User: The target is a BON domain-containing protein from Mycoplana dimorpha: MNADMSPDRGVDHLGLVESVRCALAMSPDIELAGIEVEAQGNDIVLRGTCRSALGAATARRIAEEIAGPEHVHTVIIIARDDDR
The starting antibody Fv, numbered sequentially along each chain, is: VH: EVQLQQSGPELVQPGASVKISCKTSGYDFTKYLMHWVKQSHGKSLEWIGGILPGYDAASYKQSFKDKATLTVDKSSSTAYMELNSLTSEDSAVYYCATELFPYWGQGTLVTVSA VL: DILLTQSPAILSVSPGERVSFSCRASQSVNRWLHWFQQRINGSPRLLIEYATNLASGIPSRFSGSGSGTDFTLTINSVESEDIADYYCQQDNSDTVTFGSGTKLEIK

Modelled complex:
């Protein structure tokens, strides 16, 4: 398969995904780098597990800053919810 | 227009509990984290915790984990903070604020008196 | 937790002077640092977001600079309405942290 020509992927979606991935990796919360970032149509989907509500909110905020709030969806599980 | 309206001031005795409300309008309550912040008289702002209403999930600063409980009522777009076992050190103004802090409630004064 | 240290605790300046507020983070927060004004008896008011971006409705005499660990808020010509406490804040981690604050007095 030459140049990884996927019939359903655009260059703008790959650039946004990589930009979001890089931004998550730059967060002081290193677990955000483990969140998967996917293109879905014109939108970005964040998928994975965070250990806190603040972490999940931070990941969404980072993605929204790059892609716009109406273009970000999250499928995040908060594994350490209610950590008292 | 985003609005955060907090419940009124509380005068309480040591050892009691208090529950402060923050009623919201003008934005998607379930999507964004609601923060709670303490400010003792003449002192800096101190983050207590935040809650994501859509997940019904809260994060707390370690020093507040046994002091504060954050909850929401999604049907009324209202956030709550309960403070337990009150002492004079808990006397402060308490704020709710939206994620990224562009919108703040007006503050709720809690006075713990002898 | 990321500790934010603001200095000095009190700034006293004359109207029209340029003033700068310092905030230092105990570890890098990249550009995820924000500045707030709080007037007496008021709620905090967002001034600068992401180190350098002027918030909506804030006068252009306010500006922010810095990245990583060292941040500065500047008022290029202080006005009497600027009498307030000023706080820096970070929110790029597991916790949210505010600085200790700097009180601005005008003489």

Model: The structures and the effects of each sequence change are computed predictions, not measurements.

User: VH Asp56Pro/Glu99Thr: good idea or bad idea for binding?

Model: Bad idea; predicted binding drops sharply, and no reliable pose emerges. In the starting design, VH Asp56 has no steady target contact, while VH Glu99 in CDR-H3 forms a salt bridge with target Arg60. Threonine lacks that charge and proline may distort CDR-H2, so either could be responsible. The starting design remains the current lead.

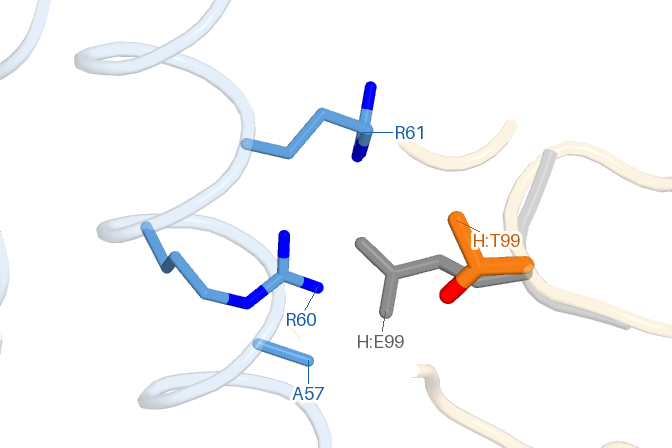
VH Glu99Thr laid onto the earlier pose by target Ala57, Arg60 and Arg61, with the old side chain gray, the new one orange and target residues blue. In every panel, a dashed line is a polar contact in that particular model; some don't hold up in repeat predictions, and the text doesn't count them.

User: What does VH Leu52Met do to the strength of the complex?

Model: It is predicted to weaken it, leaving the pose uncertain. VH Leu52 in CDR-H2 rests against the target's helical Ala53 and Ala57. Methionine is also hydrophobic, but its longer, flexible chain probably fits this surface less snugly.

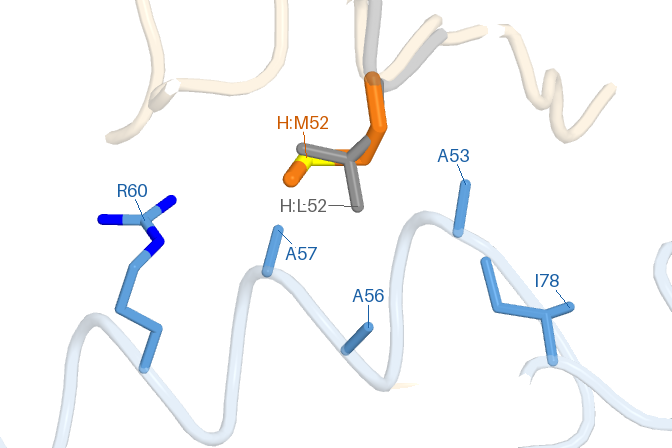
VH Leu52Met near target Ala53, Ala56 and Ala57.

User: Verdict on VH Tyr32Asn/Leu33Ile?

Model: Neutral in the prediction, so the current lead stays. In CDR-H1, VH Tyr32 lies against target Arg60, and VH Leu33 against target Ala53, Leu54 and Ala57. The variant docks differently, with VH Asn32 hydrogen-bonding to target Arg47 and VH Ile33 meeting target Val75 and Ile77. The tie therefore doesn't show that the original site tolerates these substitutions.

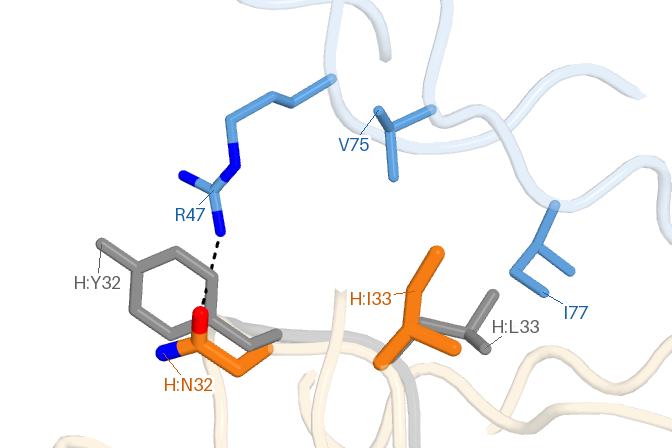
VH Tyr32Asn/Leu33Ile by target Arg47, Val75 and Ile77, with the old binder laid onto the new pose.

User: I'm tempted to drop VH Leu33Ile/Leu52Glu from the panel. Would that mean missing a better binder?

Model: No, drop it; predicted binding declines steeply, with no dependable pose. Both leucines cover target Ala53 and Ala57. Glutamate would bring a charge onto that nonpolar patch, a likely cost, though isoleucine's different branching may contribute.

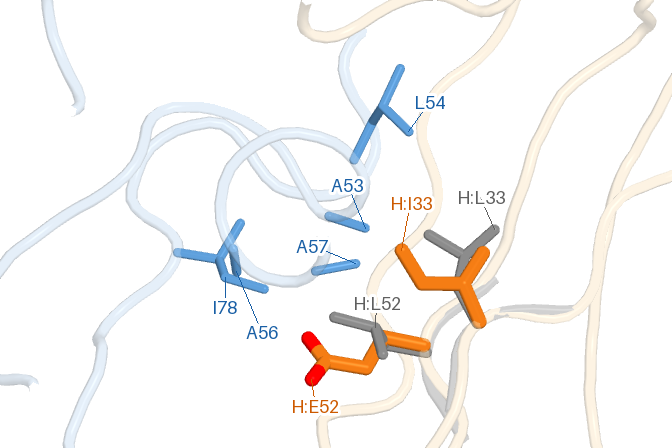
VH Leu33Ile/Leu52Glu laid onto the earlier pose by target Ala53, Leu54 and Ala57.

User: What's the effect of VH Asp56Phe/Ala57Leu on binding to the target?

Model: Negative, as modelled, and the pose becomes uncertain. VH Asp56 has no lasting contact to lose, but VH Ala57 sits against target Ile78. The larger side chains may crowd this edge of CDR-H2, although their effects can't be separated.

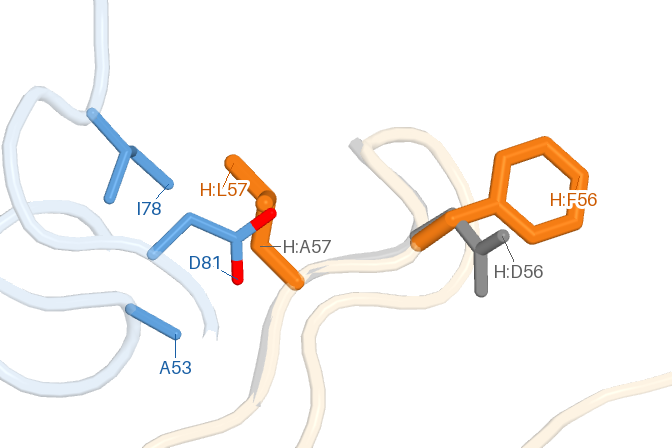
VH Asp56Phe/Ala57Leu laid onto the earlier pose by target Ala53, Ile78 and Asp81.

User: Evaluate the effect of VH Glu99Tyr on the affinity of the binder for the target.

Model: Predicted affinity decreases greatly, and the variant finds no convincing pose. Tyrosine puts a bulky neutral ring where glutamate pairs with target Arg60. Since smaller threonine also appears in a much weaker variant, the missing charge is the likelier common cause.

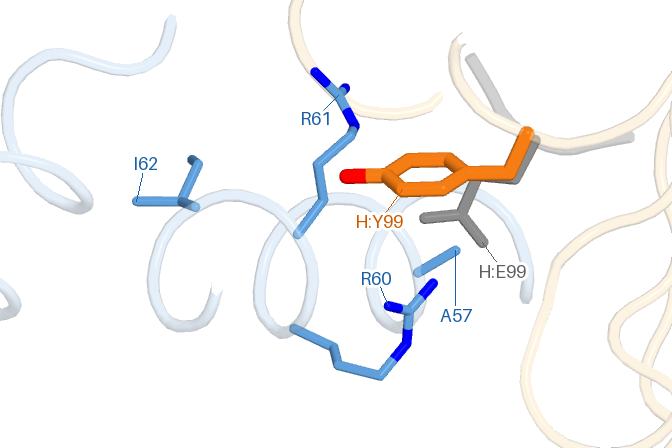
VH Glu99Tyr laid onto the earlier pose by target Ala57, Arg60 and Arg61.

User: Is VH Tyr55Arg a good idea or a bad one for binding?

Model: Neither, really. Predicted binding holds steady, and the current lead stays. VH Tyr55 in CDR-H2 hydrogen-bonds to target Thr74 and leans on target Ile78. With arginine, the antibody adopts another pose and bonds to the backbone of target Gly34, so the two residues aren't shown to be interchangeable.

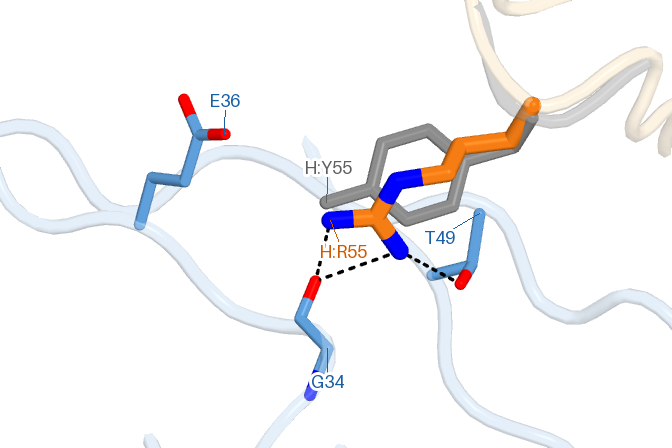
VH Tyr55Arg by target Gly34, Glu36 and Thr49, with the old binder laid onto the new pose.

User: What does VH Leu52Glu/Asp56Tyr do to the strength of the complex?

Model: It weakens the modelled complex severely, and no trustworthy pose remains. VH Asp56 again has no steady partner, while VH Leu52 covers target Ala53 and Ala57. Two much weaker variants now share Leu52Glu, which suggests the patch disfavors charge, though neither tests it alone.

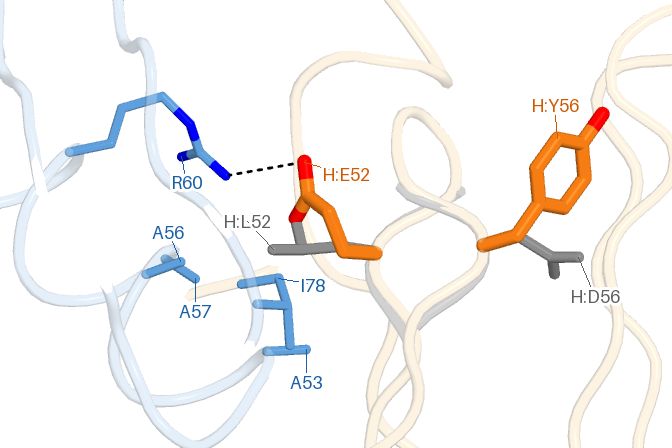
VH Leu52Glu/Asp56Tyr near target Ala53, Ala57 and Ile78.

User: Verdict on VL Ser28Arg/Thr95Ser?

Model: Beneficial by prediction, and this variant becomes the current lead. VL Ser28 in CDR-L1 only grazes target Pro28, and arginine there makes no steady contact. VL position 95 in CDR-L3 brushes target Leu54 both before and after. Nearby, VL Ser93 gains packing and a hydrogen bond with target Asp29, while VL Asn92 stops packing against target Pro28. The benefit may be indirect, through a resettled CDR-L3, and neither substitution can be credited alone.

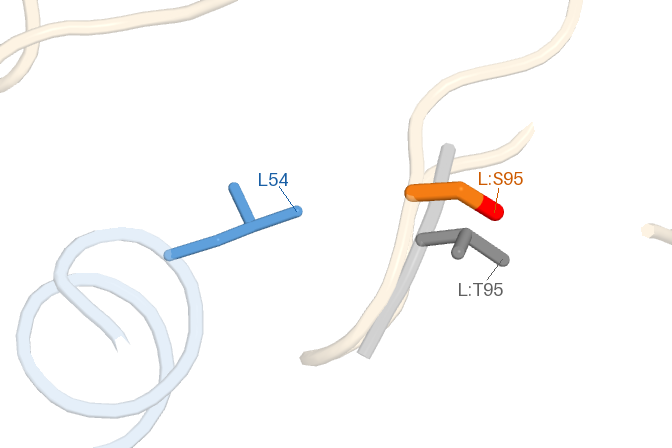
VL Thr95Ser beside target Leu54.

User: Would dropping VH Leu52Asn/VL Tyr50Phe from the panel mean missing a better binder?

Model: No; binding is expected to fall a long way, and the pose is unresolved. Asparagine puts a polar amide in place of the leucine covering target Ala53 and Ala57. In CDR-L2, phenylalanine lacks the hydroxyl that suits VL Tyr50 to hydrogen-bonding with target Glu65. Either loss could matter.

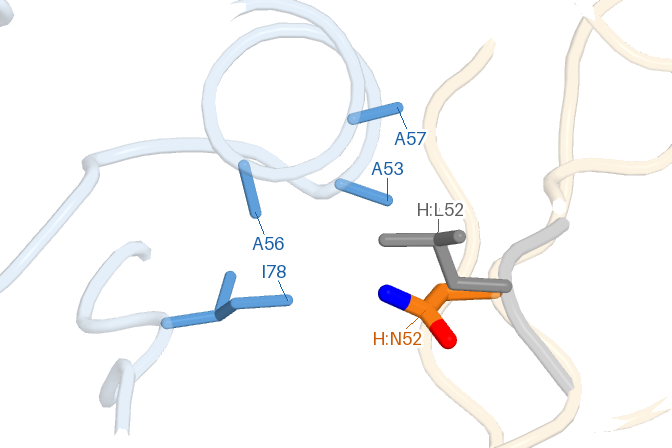
VH Leu52Asn laid onto the earlier pose by target Ala53, Ala56 and Ala57.

User: What's the effect of VH Lys31Arg/Ser59Asp on binding?

Model: Positive, in the prediction, and both substitutions join the current lead. In CDR-H1, VH Arg31 keeps lysine's contacts with target Arg60, Glu64 and Pro69, including the Glu64 salt bridge. It adds a hydrogen bond to the backbone of target Val72, though its charge sits close to target Arg60.

In CDR-H2, VH Asp59 keeps serine's hydrogen bonds to the backbone of target Ala53 and Leu54, near the start of a helix, where a negative charge is often welcome. It also nestles against target Ser52 and Ala53 and forms a salt bridge with target Arg80. Either substitution could supply the gain.

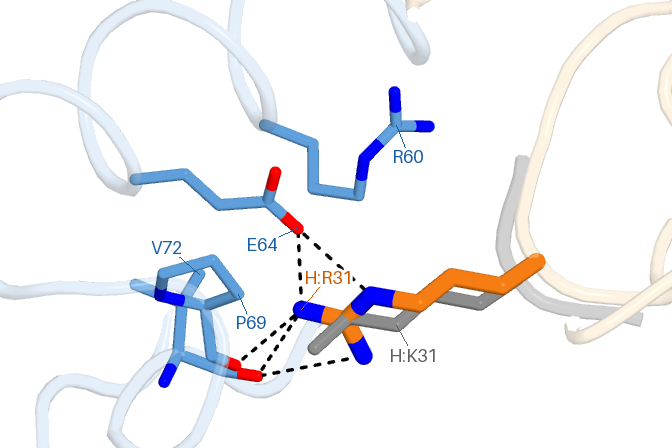
VH Lys31Arg with target Arg60, Glu64, Pro69 and Val72.

User: Evaluate the effect of VH Glu99Trp on affinity for the target.

Model: Computed affinity decreases sharply. The salt bridge to target Arg60 disappears, and tryptophan only skims target Arg61. VH Trp47 and Ala57 lose their packing against target Leu54 and Ile78, respectively. New packing elsewhere, such as VH Tyr32 against target Glu64, apparently can't make up for the missing acid.

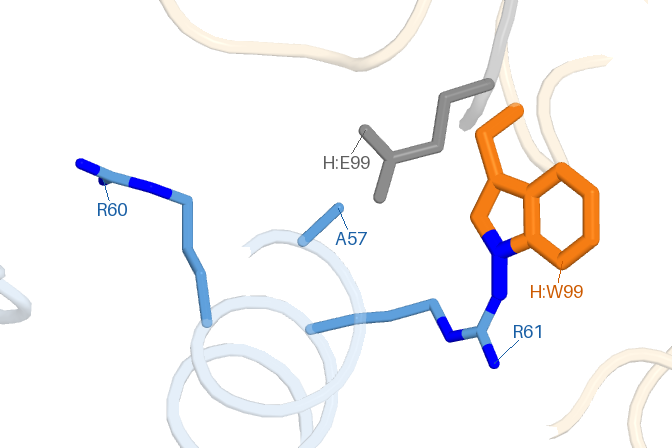
VH Glu99Trp by target Ala57, Arg60 and Arg61.

User: VH Asp59Phe/VL Trp32Leu: good idea or bad idea?

Model: Bad idea; predicted binding plunges, with no credible pose. Phenylalanine can't reproduce aspartate's hydrogen bonds to the target backbone or its salt bridge with target Arg80. Leucine offers less surface than VL Trp32, which lies against target Thr58 and Ile62 from CDR-L1. Both changes plausibly hurt.

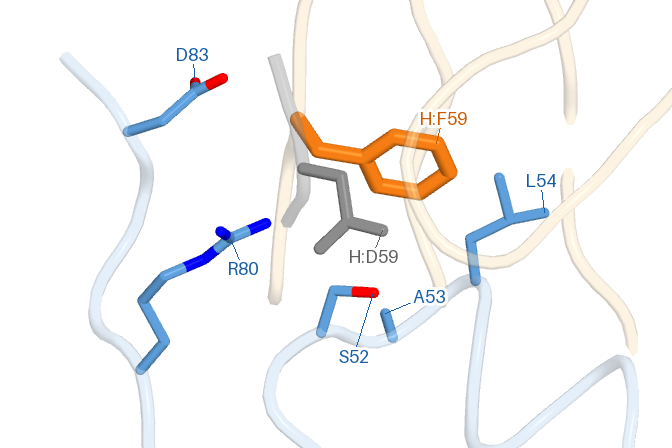
VH Asp59Phe near target Ser52, Ala53, Leu54 and Arg80.

User: What does VH Asp59Asn/VL Val96Met do to the strength of the complex?

Model: It is predicted to weaken it greatly. VH Asn59 still bonds to the backbone of target Ala53 and Leu54 but loses the salt bridge with target Arg80. In CDR-L3, VL Val96 lightly touches target Leu54, whereas methionine makes no steady contact. The lost charge may matter, but earlier leads manage with neutral serine there, so methionine may share the blame.

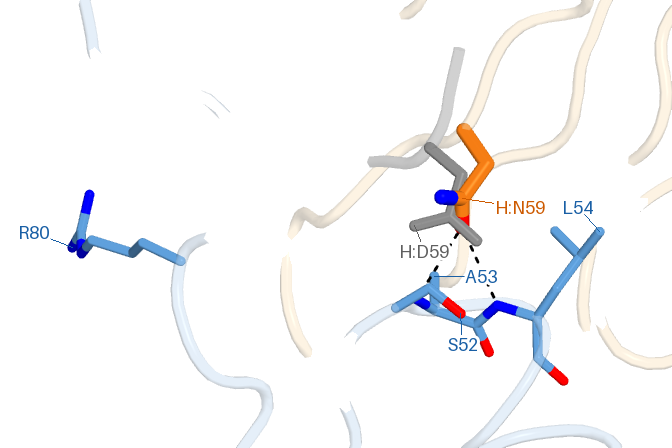
VH Asp59Asn with target Ser52, Ala53, Leu54 and Arg80.

User: Verdict on VH Tyr32Pro/Ala58Tyr?

Model: Detrimental, as modelled. VH position 58 keeps its backbone hydrogen bond to target Arg80. Proline, however, hardly reaches target Arg60, which VH Tyr32 lies against, and neighboring VH Arg31 loses its backbone hydrogen bond to that arginine. This points toward a disturbed CDR-H1, without isolating proline as the cause.

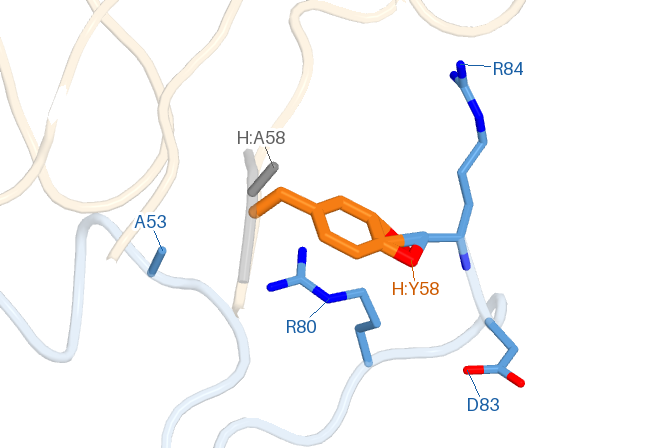
VH Ala58Tyr near target Ala53, Arg80 and Asp83.

User: If I drop VL Asp91Glu from the panel, would I miss a better binder?

Model: Yes, keep it; it is predicted to bind better and becomes the current lead. Both acids form a salt bridge from CDR-L3 to target Arg61. With glutamate, VH Glu99 also packs against that arginine, VH Leu52 gains packing against target Ala57, and VL Trp32 hydrogen-bonds to target Glu65. The extra methylene may let the surrounding loops seat better while preserving the charge pair.

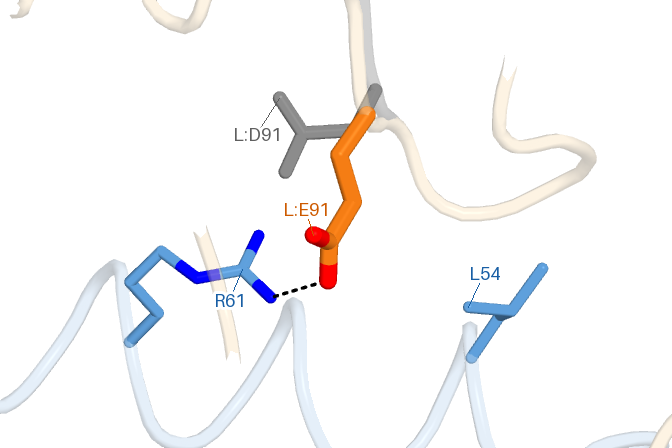
VL Asp91Glu with target Leu54 and Arg61.

User: Which design is best overall, and what does this target want from a binder?

Model: The best carries VH Lys31Arg/Ser59Asp and VL Ser28Arg/Asp91Glu/Thr95Ser. It has a confident modelled interface and is predicted to bind far better than the starting design.
Its sequence is: VH: EVQLQQSGPELVQPGASVKISCKTSGYDFTRYLMHWVKQSHGKSLEWIGGILPGYDAADYKQSFKDKATLTVDKSSSTAYMELNSLTSEDSAVYYCATELFPYWGQGTLVTVSA VL: DILLTQSPAILSVSPGERVSFSCRASQRVNRWLHWFQQRINGSPRLLIEYATNLASGIPSRFSGSGSGTDFTLTINSVESEDIADYYCQQENSDSVTFGSGTKLEIK

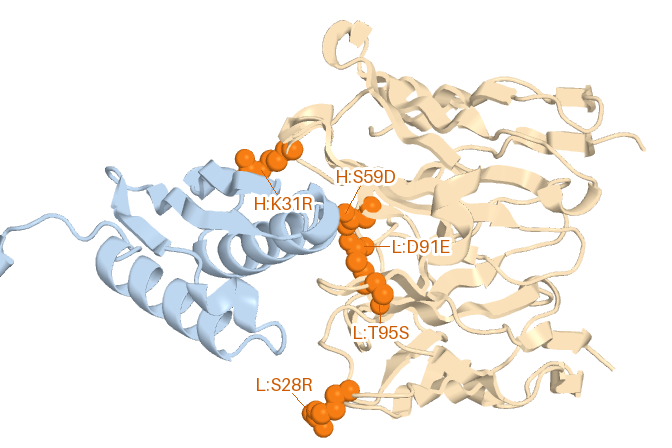
The whole final complex, with the target pale blue, the binder pale orange and side chains that differ from the start as orange spheres.

The predictions favor acids facing the target's arginines: VH Glu99 for target Arg60 and Arg61, VL Glu91 for target Arg61, and, less firmly, VH Asp59 for target Arg80 and the nearby helix backbone. In return, VH Arg31 and the unchanged VL Arg31 pair with target Glu64 and Glu65, respectively.

They also favor hydrophobic cover for target Ala53, Leu54 and Ala57, supplied by VH Leu33, Trp47 and Leu52. Aromatics that both pack and hydrogen-bond complete the site: VH Tyr32 at target Arg60 and Glu64, VH Tyr55 at target Thr74, Ile76 and Ile78, and VL Trp32 along the helix from target Thr58 to Glu65.

The clearest things to avoid are neutral replacements for VH Glu99 and departures from leucine at VH 52, even to methionine. Evidence against proline at VH 32, extra bulk at VH 56 and 57, and losing VH Asp59 or VL Trp32 comes only from paired substitutions. The modelled gains come from variants that keep the main charge pairs and hydrophobic core while refining the fit around them.